# Side-chain recognition between an antibody Fv and a putative pre-16S rRNA nuclease

The target was a putative pre-16S rRNA nuclease from the Bacteroidota/Chlorobiota group, or possibly one domain of it: MVIKGRILSLDVGIKRVGIARSDVLQTIATPVGAFETNKVFQYLKNLFLSEPFEKIVVGWPVNLKGETGHATEMVEKFIKKLKKELPGVEIVTLDERFTSHLAQQSIAASGVSRKRRQEKGLVDAVAAAILLQDYLDRN

The starting binder was an antibody Fv of 227 residues: VH: EVQLAESGGGLVQPGGSLRLSCAASGFPIFLHNMHWVRQVTGNGLEWVSTIGMTGRTTYSDSVKGRFTVSRENAKNALFLQINGLRAGDTAVYYCARPTSPNDRIAYLWGRGTLVTVSS VL: DIQMTQSPSSLSASLGDRVTITCRASQTINILLNWYQQKPGKAPKLLIYGADSLQIGVPSRFSGSGSGTDFTLTISSLQPEDFATYYCQQFKQRHPLTFGQGTRLEIK

Computed backbone of the complex, before any changes:
Amino acid sequence: MVIKGRILSLDVGIKRVGIARSDVLQTIATPVGAFETNKVFQYLKNLFLSEPFEKIVVGWPVNLKGETGHATEMVEKFIKKLKKELPGVEIVTLDERFTSHLAQQSIAASGVSRKRRQEKGLVDAVAAAILLQDYLDRN
Amino acid sequence: EVQLAESGGGLVQPGGSLRLSCAASGFPIFLHNMHWVRQVTGNGLEWVSTIGMTGRTTYSDSVKGRFTVSRENAKNALFLQINGLRAGDTAVYYCARPTSPNDRIAYLWGRGTLVTVSS
Amino acid sequence: DIQMTQSPSSLSASLGDRVTITCRASQTINILLNWYQQKPGKAPKLLIYGADSLQIGVPSRFSGSGSGTDFTLTISSLQPEDFATYYCQQFKQRHPLTFGQGTRLEIK
Repeated sequence: MVIKGRILSLDVGIKRVGIARSDVLQTIATPVGAFETNKVFQYLKNLFLSEPFEKIVVGWPVNLKGETGHATEMVEKFIKKLKKELPGVEIVTLDERFTSHLAQQSIAASGVSRKRRQEKGLVDAVAAAILLQDYLDRN
Repeated sequence: EVQLAESGGGLVQPGGSLRLSCAASGFPIFLHNMHWVRQVTGNGLEWVSTIGMTGRTTYSDSVKGRFTVSRENAKNALFLQINGLRAGDTAVYYCARPTSPNDRIAYLWGRGTLVTVSS
Repeated sequence: DIQMTQSPSSLSASLGDRVTITCRASQTINILLNWYQQKPGKAPKLLIYGADSLQIGVPSRFSGSGSGTDFTLTISSLQPEDFATYYCQQFKQRHPLTFGQGTRLEIK
């Protein structure tokens, strides 16, 4: 029996980071939640100790025309810190042009209650799960 | 509590159409890849179609161009429009969702809905 | 596409027998394989997931083993309710998901 490591995905924002994770066979993405950006590194280090992961997929923000911008610089700084705080974990990026928008549309169109839709970080966690599932389905 | 329920099957003449439904309860359907699988009488199971979280759709060659999978998040439901029906499309149609119990992969299945194509 | 080949296609056995059904994948699928039991007029029922994990509510006489390309479902002591058709299903590829052709288990 060959067990692979988990893969996480991060939807990095100024205030919050949406997180999703895979199973150890790298088949299904599940939303985890959203965390304050300034606190997420300690969370990830603690998570690594209890449930190791081998790879982090970071959403790479481009506008709908495929152009990079201010958000790209923020993500680059975030990735640099990830590498420092979690040495040995592979970091990859994946184009997220449509994942956050798709998450908002899917939640708004769904039967999810108004209370759930107003939960902070729901969109972030769903966007991370969409990003991760797309990654898993390609690989 | 977590369940899938298919409906919309029935008797139809060759060349006819039906719209199959799969109602999801206990989970939001948009957070999962969803599959349609059918079983021809006396035969094995055959994958028909998938709709991913992104809305991306794929189809088996035997149904491509005639079948359309979709979902309506407001209804928490998956649909399969089946057109140009032939005798070979007679089957029980199931919807299925992947699950990850104890970090292993399983599938949740509905009870199925029967489509019979006969003249 | 990944083809799944089950052996045997049908099998006659007596109550209390040890029964073994095999499933072979055309390429490695790690442990990404499920086993189902199906009785006439019923939907498939999950028995084993991830090659060897017993679904809740399934009797312990059922067991699964294997990885890579060769997988086995075993019933240690056949009971009357076990007469059914059994399918394996791979999920390494999900477009398409593919299934074995089935093994029909009948009373001798």

All structures and binding outcomes here were predicted by computer, not measured. Residues are numbered sequentially along each chain rather than by an antibody convention, and VH and VL mark the binder's heavy and light chains.

The site combined helical surface, around target L102–S110 and V126–D137, with loop residues including target R6 and D23–I28. In the starting model, CDR-H1, CDR-H2 and part of the VH framework lay against the helices, while CDR-H3 and CDR-L1 met the loops. Salt bridges joined VH D103 to target R6 and VL R94 to target D137.

## 1. VH F30L + VH R56A

VH F30L + VH R56A was predicted to diminish binding greatly relative to the starting design. VH F30, in CDR-H1, had rested against target S106, I107 and S110, while VH R56, in CDR-H2, lay near the like charge of target R138. The candidate could not be placed reliably on the target. Any relief of repulsion may have been outweighed by the loss of the broad aromatic ring.

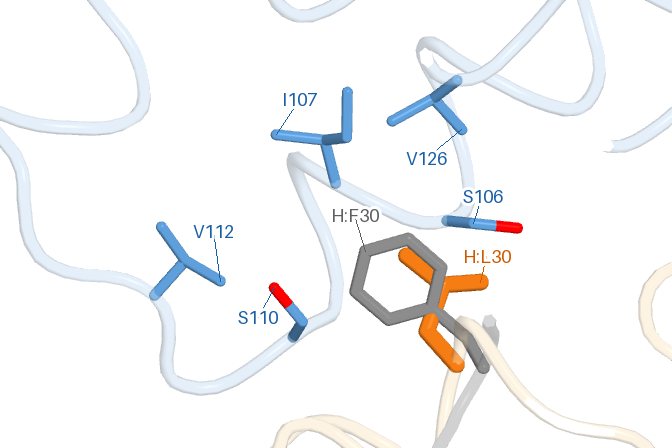
VH F30L is overlaid on the earlier pose, with the old side chain gray, the new one orange, and target residues including S106, I107 and S110 blue. Only one of the repeated predictions is pictured each time, with dashes for its possible hydrogen bonds; the description keeps to bonds found in a majority of the models.

## 2. VH F30V + VH R56N

The modelled interaction became much weaker with VH F30V + VH R56N, and no dependable binding geometry emerged. Valine is short and branches near the backbone, so it probably could not cover target S106, I107 and S110 as phenylalanine had. However, this candidate also lacked VH R56, whose loss remained another possible cause.

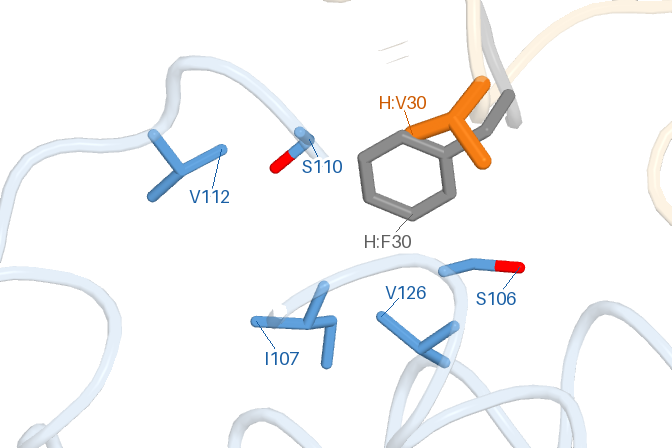
VH F30V is superimposed on the earlier pose beside target S106, I107 and S110.

## 3. VH P98F + VL L32T

VH P98F + VL L32T was predicted to weaken binding sharply. VH P98 in CDR-H3 had contacted target I28, and VL L32 in CDR-L1 had contacted target L25. The new arrangement was uncertain. Phenylalanine may have added too much bulk while removing proline's backbone restraint, and threonine offered less nonpolar surface to the target leucine.

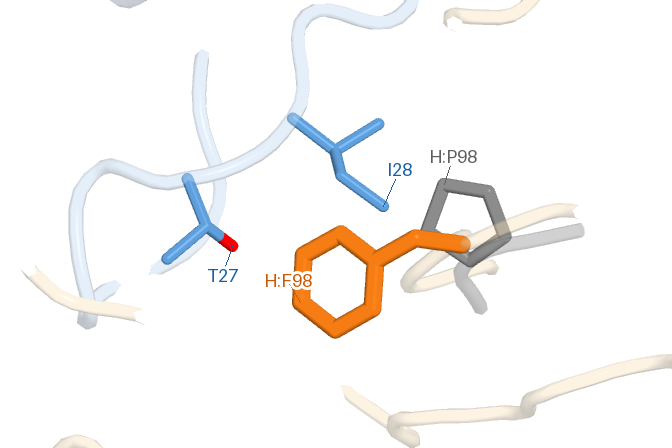
VH P98F is shown with target T27 and I28.

## 4. VH D103N + VL F91I

With VH D103N + VL F91I, predicted binding diminished greatly. Besides its salt bridge to target R6, VH D103 in CDR-H3 had touched target D23 and V24 and hydrogen-bonded to the latter's backbone. Asparagine keeps the size but removes the charge, a plausible reason why no convincing complex formed. VL F91 in CDR-L3 had no persistent target contact, although replacing it could have disturbed the antibody's own packing.

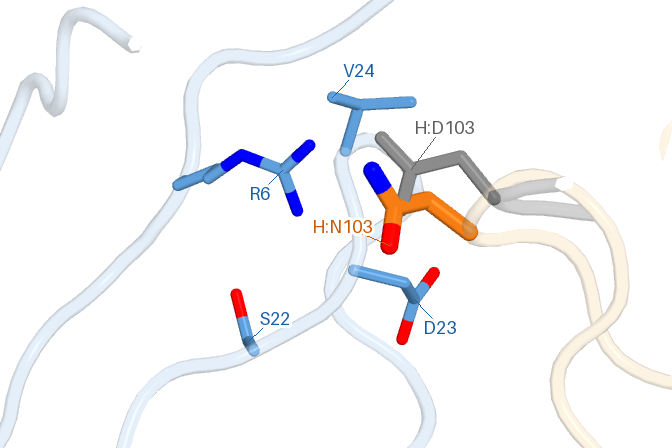
VH D103N is laid onto the earlier pose near target R6, D23 and V24.

## 5. VH N33H + VH T54S

VH N33H + VH T54S made the modelled interaction far weaker. VH N33 in CDR-H1 had lain against target Q133 and hydrogen-bonded to target D137, and VH T54 in CDR-H2 had touched target L102. The new contacts could not be established. Histidine may have fitted the hydrogen bond's geometry poorly, while serine gave up a methyl group available for packing.

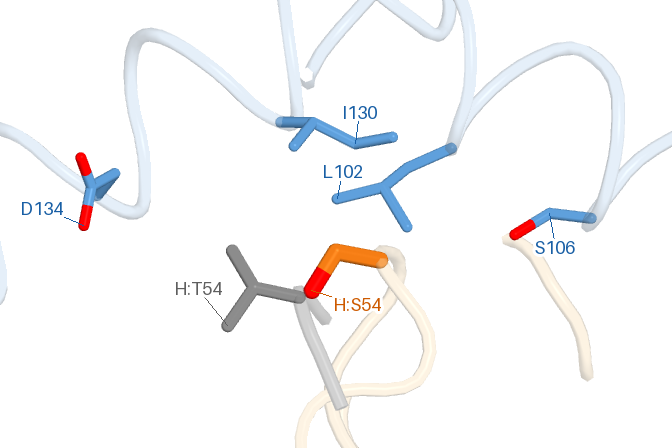
VH T54S appears with target L102, S106, I130 and D134.

## 6. VH T57I + VH I105V

VH T57I + VH I105V was predicted to boost binding. VH position 57, in CDR-H2, made no lasting target contact before or after. In CDR-H3, VH V105 met target T27 and I28 just as isoleucine had. These contacts did not explain the gain, which could have come from either replacement. Both were carried forward in the best design so far.

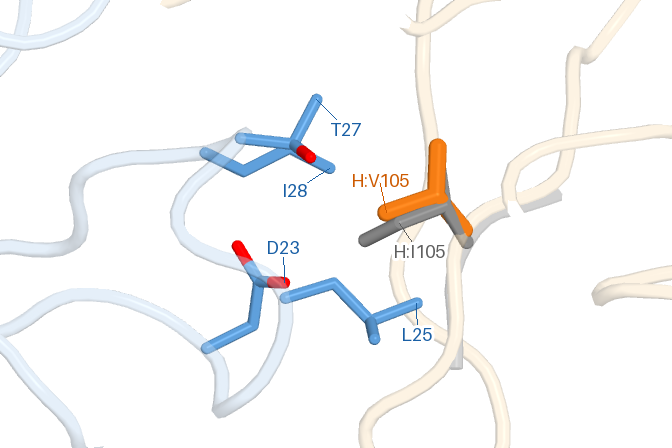
VH I105V is shown beside target D23, L25, T27 and I28.

## 7. VH T99Y + VL R94N

Against the updated design, VH T99Y + VL R94N was predicted to weaken binding greatly. VL R94 in CDR-L3 had contacted target T27, hydrogen-bonded to the backbone of target L136 and paired with target D137. Asparagine has neither its reach nor its charge. VH T99 in CDR-H3 had only grazed target I28, and tyrosine may have crowded the loop, but the complex was too uncertain to tell.

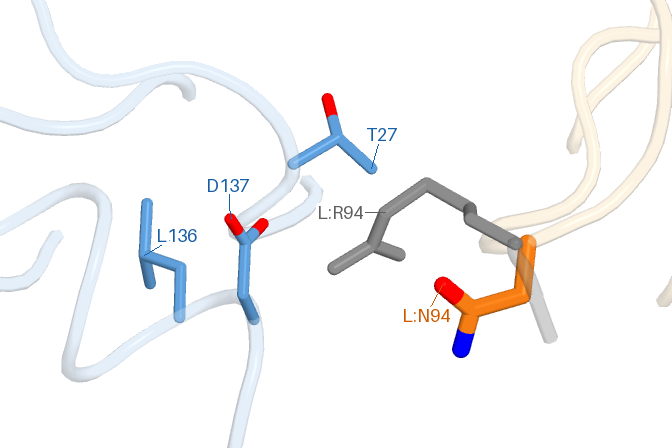
VL R94N is drawn with target T27, L136 and D137.

## 8. VH M53F + VH D103Y

A much weaker modelled interaction followed VH M53F + VH D103Y, with no well-defined placement. The flexible VH M53 in CDR-H2 had fitted against target I130 and Q133, where a rigid ring might adapt less easily. Tyrosine at VH 103 could still form hydrogen bonds, but it lacked the negative charge that had complemented target R6.

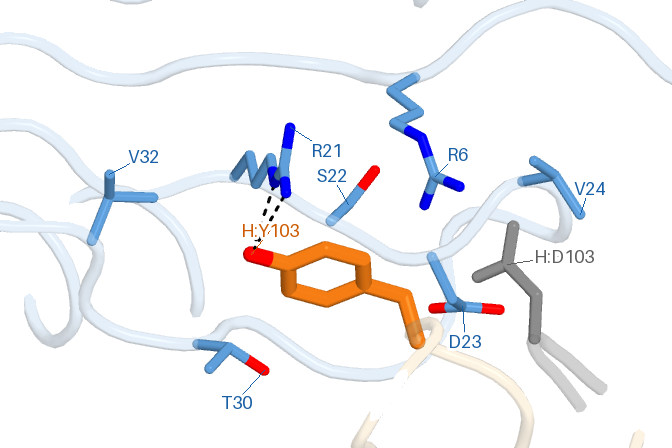
VH D103Y is shown among target residues including R6, D23 and V24.

## 9. VH P98I + VL S53A

VH P98I + VL S53A was predicted to diminish binding severely, and the binder's position became uncertain. VL S53 in CDR-L2 had made no consistent target contact, so suspicion fell mainly on the loss of VH P98 beside target I28. Two different hydrophobic substitutes had now fared poorly there, suggesting that proline contributed loop shape as well as nonpolar surface.

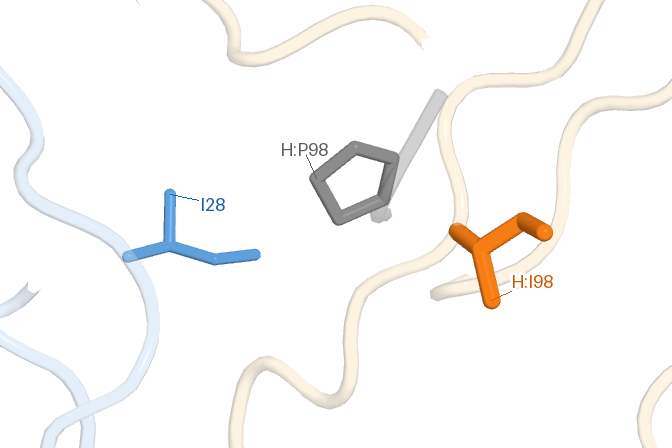
VH P98I appears next to target I28.

## 10. VH D103L + VH R104S

The modelled interaction grew far weaker with VH D103L + VH R104S. These CDR-H3 neighbours had supplied the salt bridge to target R6 and a contact with target M1, respectively. No trustworthy arrangement replaced the old one. Amide, aromatic and aliphatic side chains at VH 103 had all accompanied large losses, consistent with a need for the carboxylate, although each came with a second replacement.

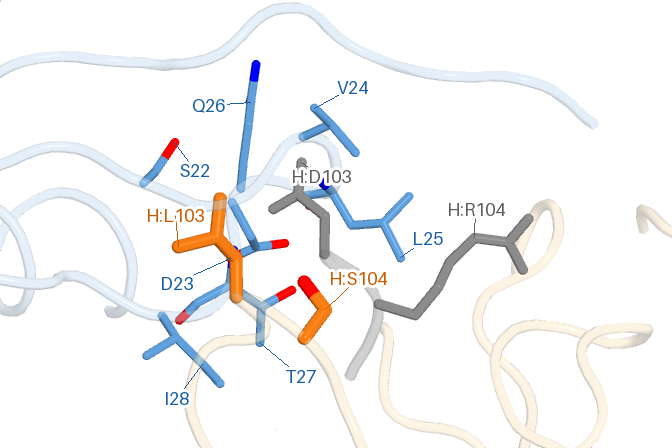
VH D103L + VH R104S is overlaid on the earlier pose along target S22–I28.

## 11. VH L31W + VL R94Q

For VH L31W + VL R94Q, binding was predicted to weaken greatly, and the new contacts were unresolved. VH L31 in CDR-H1 had rested on target V126, where tryptophan may have been too large. Glutamine at VL 94 reaches farther than asparagine, but it is also neutral and could not reproduce the salt bridge to target D137.

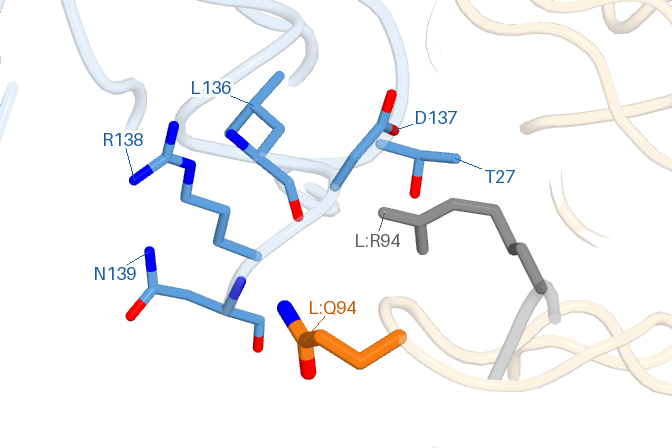
VL R94Q is superimposed on the earlier pose near target T27, L136 and D137.

## 12. VH F30L + VH L31W

VH F30L + VH L31W sharply diminished predicted binding. The original CDR-H1 pair had covered target S106, I107, S110 and V126, whereas the candidate had no reliable fit. It still offered one aromatic and one aliphatic side chain, in reverse order, so their shape and placement probably mattered more than overall hydrophobicity.

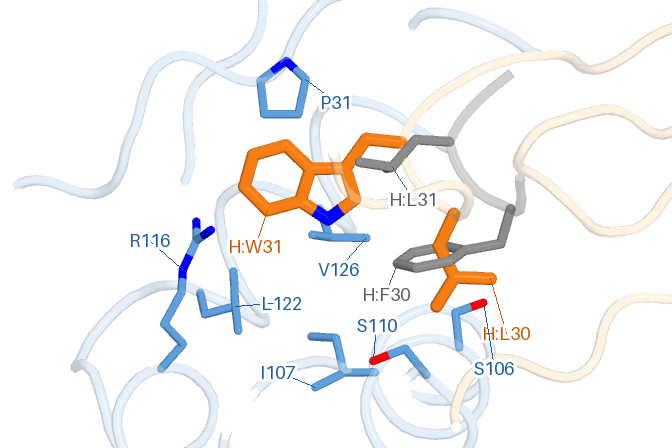
VH F30L + VH L31W is shown with target residues including S106, I107, S110 and V126.

## 13. VL N30Y + VL H95I

VL N30Y + VL H95I was predicted to weaken binding severely. VL N30 in CDR-L1 had touched target V2 and hydrogen-bonded to its backbone, while VL H95 in CDR-L3 had merely brushed target D137. These modest contacts did not readily explain so large a loss. Crowding or altered loop shape was possible, but the model was too uncertain to show either.

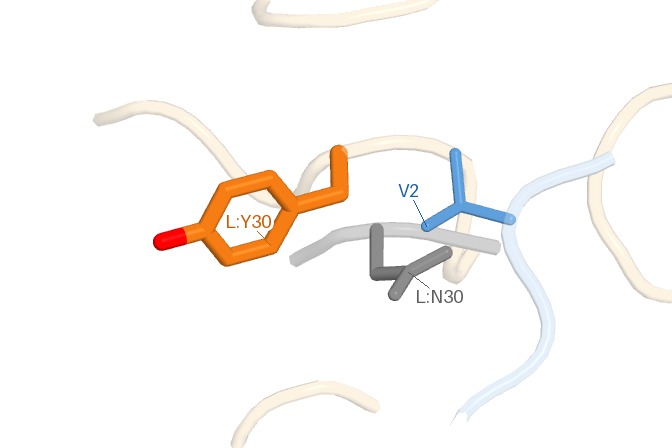
VL N30Y is laid onto the earlier pose beside target V2.

## 14. VH F30Y + VH T54Y

The modelled interaction became weaker with VH F30Y + VH T54Y. VH Y30 retained target S106, I107 and S110 and also reached target V126. VH T54 had by now been resting on target D134, and tyrosine extended this to target Q133 and D137, with a hydrogen bond to the latter. VH M53 also gained contact with target A129. The wider footprint may not have repaid the cost of accommodating larger groups and stripping water from polar ones.

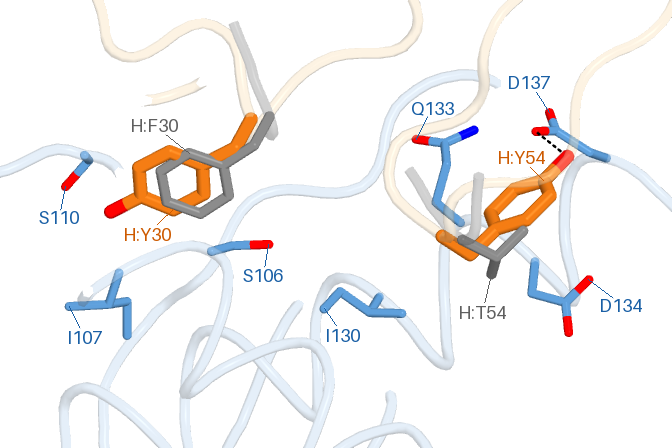
VH F30Y + VH T54Y is drawn with target residues including S106, I107, S110, Q133, D134 and D137.

## 15. VH G52Y + VH V105L

VH G52Y + VH V105L was predicted to strengthen binding. VH G52 in CDR-H2 had made no steady contact, whereas tyrosine lay against target D137, plausibly filling unused space. VH L105 kept valine's contacts with target T27 and I28. Elsewhere, VH R56 lost both a salt bridge to target D134 and its proximity to the like-charged target R138, and VL N30 lost its hydrogen bond to target V2. Neither replacement could be credited alone, and both entered the best design so far.

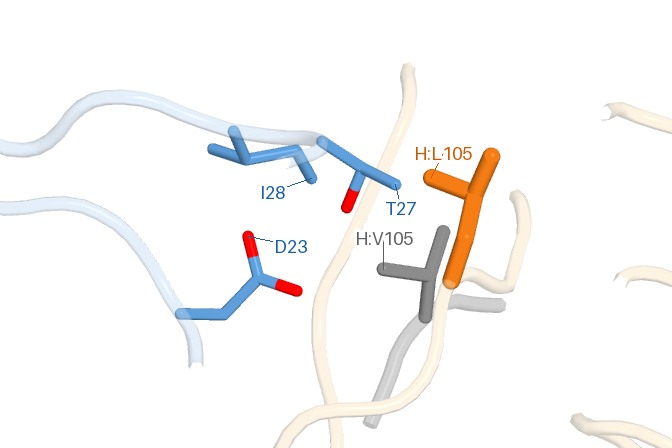
VH V105L appears with target D23, T27 and I28.

## 16. VH T54W + VL R94N

Compared with that design, VH T54W + VL R94N was predicted to diminish binding greatly. VH W54 kept threonine's contact with target D134, added target Q133 and D137, and hydrogen-bonded to the latter. VL N94, however, only skimmed target D137 and R138, having lost arginine's salt bridge and its hydrogen bond to the backbone of target L136. A neutral hydrogen bond may have been a poor substitute for the charge pair, and the bulky ring may have carried its own cost.

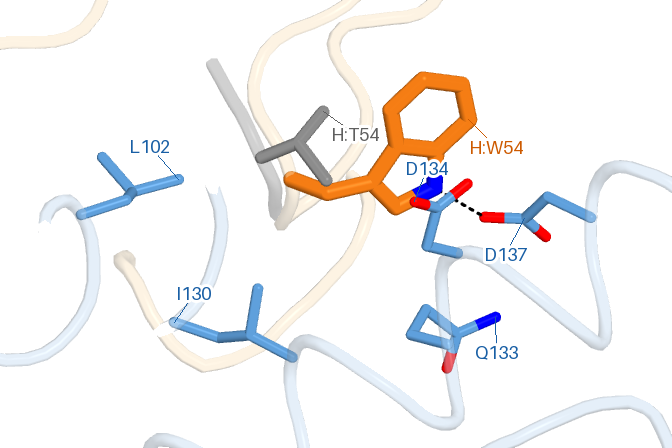
VH T54W is shown near target residues including Q133, D134 and D137.

## 17. VH F30Y + VL L32D

VH F30Y + VL L32D weakened the modelled interaction. VH Y30 stayed against target S106, I107 and S110 but lacked the contact with target V126 that phenylalanine now made. VL D32 exchanged leucine's packing against target L25 for a salt bridge to target K4. Charge pairs compete with water, and this one may have been worth less than the nonpolar contacts surrendered.

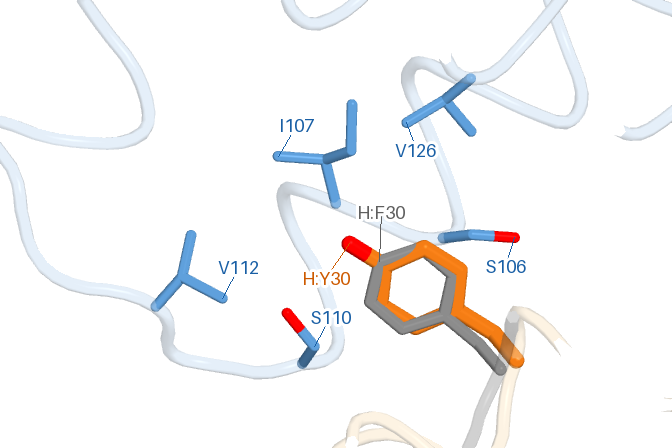
VH F30Y is drawn with target S106, I107, S110, V112 and V126.

## The resulting design

The best design overall was candidate 15: VH: EVQLAESGGGLVQPGGSLRLSCAASGFPIFLHNMHWVRQVTGNGLEWVSTIYMTGRITYSDSVKGRFTVSRENAKNALFLQINGLRAGDTAVYYCARPTSPNDRLAYLWGRGTLVTVSS VL: DIQMTQSPSSLSASLGDRVTITCRASQTINILLNWYQQKPGKAPKLLIYGADSLQIGVPSRFSGSGSGTDFTLTISSLQPEDFATYYCQQFKQRHPLTFGQGTRLEIK

It differed from the start by VH G52Y + VH T57I + VH I105L. Its interface was modelled with confidence, and it was predicted to bind far more strongly than the starting Fv.

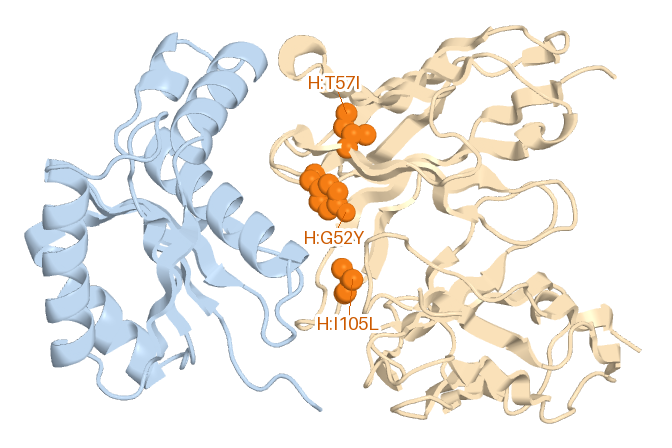
The final complex shows the target in pale blue, the binder in pale orange, and the side chains changed from the start as orange spheres.

## What the target wants from a binder

Every candidate carried two replacements, so preferences at single positions remain inferences. On the target helices, the predictions favored phenylalanine at VH 30, leucine at VH 31 and flexible methionine at VH 53, with framework VH N73 and A74 meeting target A109. Along target L25–I28, they favored proline at VH 98 and aliphatic side chains at VH 105 and VL 32, both leucine in the best design.

The favored polar anchors were aspartate at VH 103, facing target R6, and arginine at VL 94, facing target D137. That target aspartate also took a hydrogen bond from VH N33 and packing from VH Y52. VH I57 accompanied a predicted gain without steady target contact.

The predictions argued against neutralizing either salt bridge, shrinking or hydroxylating VH F30, making VL 32 polar, and placing large rings at VH 31, 54 or 98. They favored keeping the existing anchors while making conservative changes at VH 105 and adding a side chain at VH 52.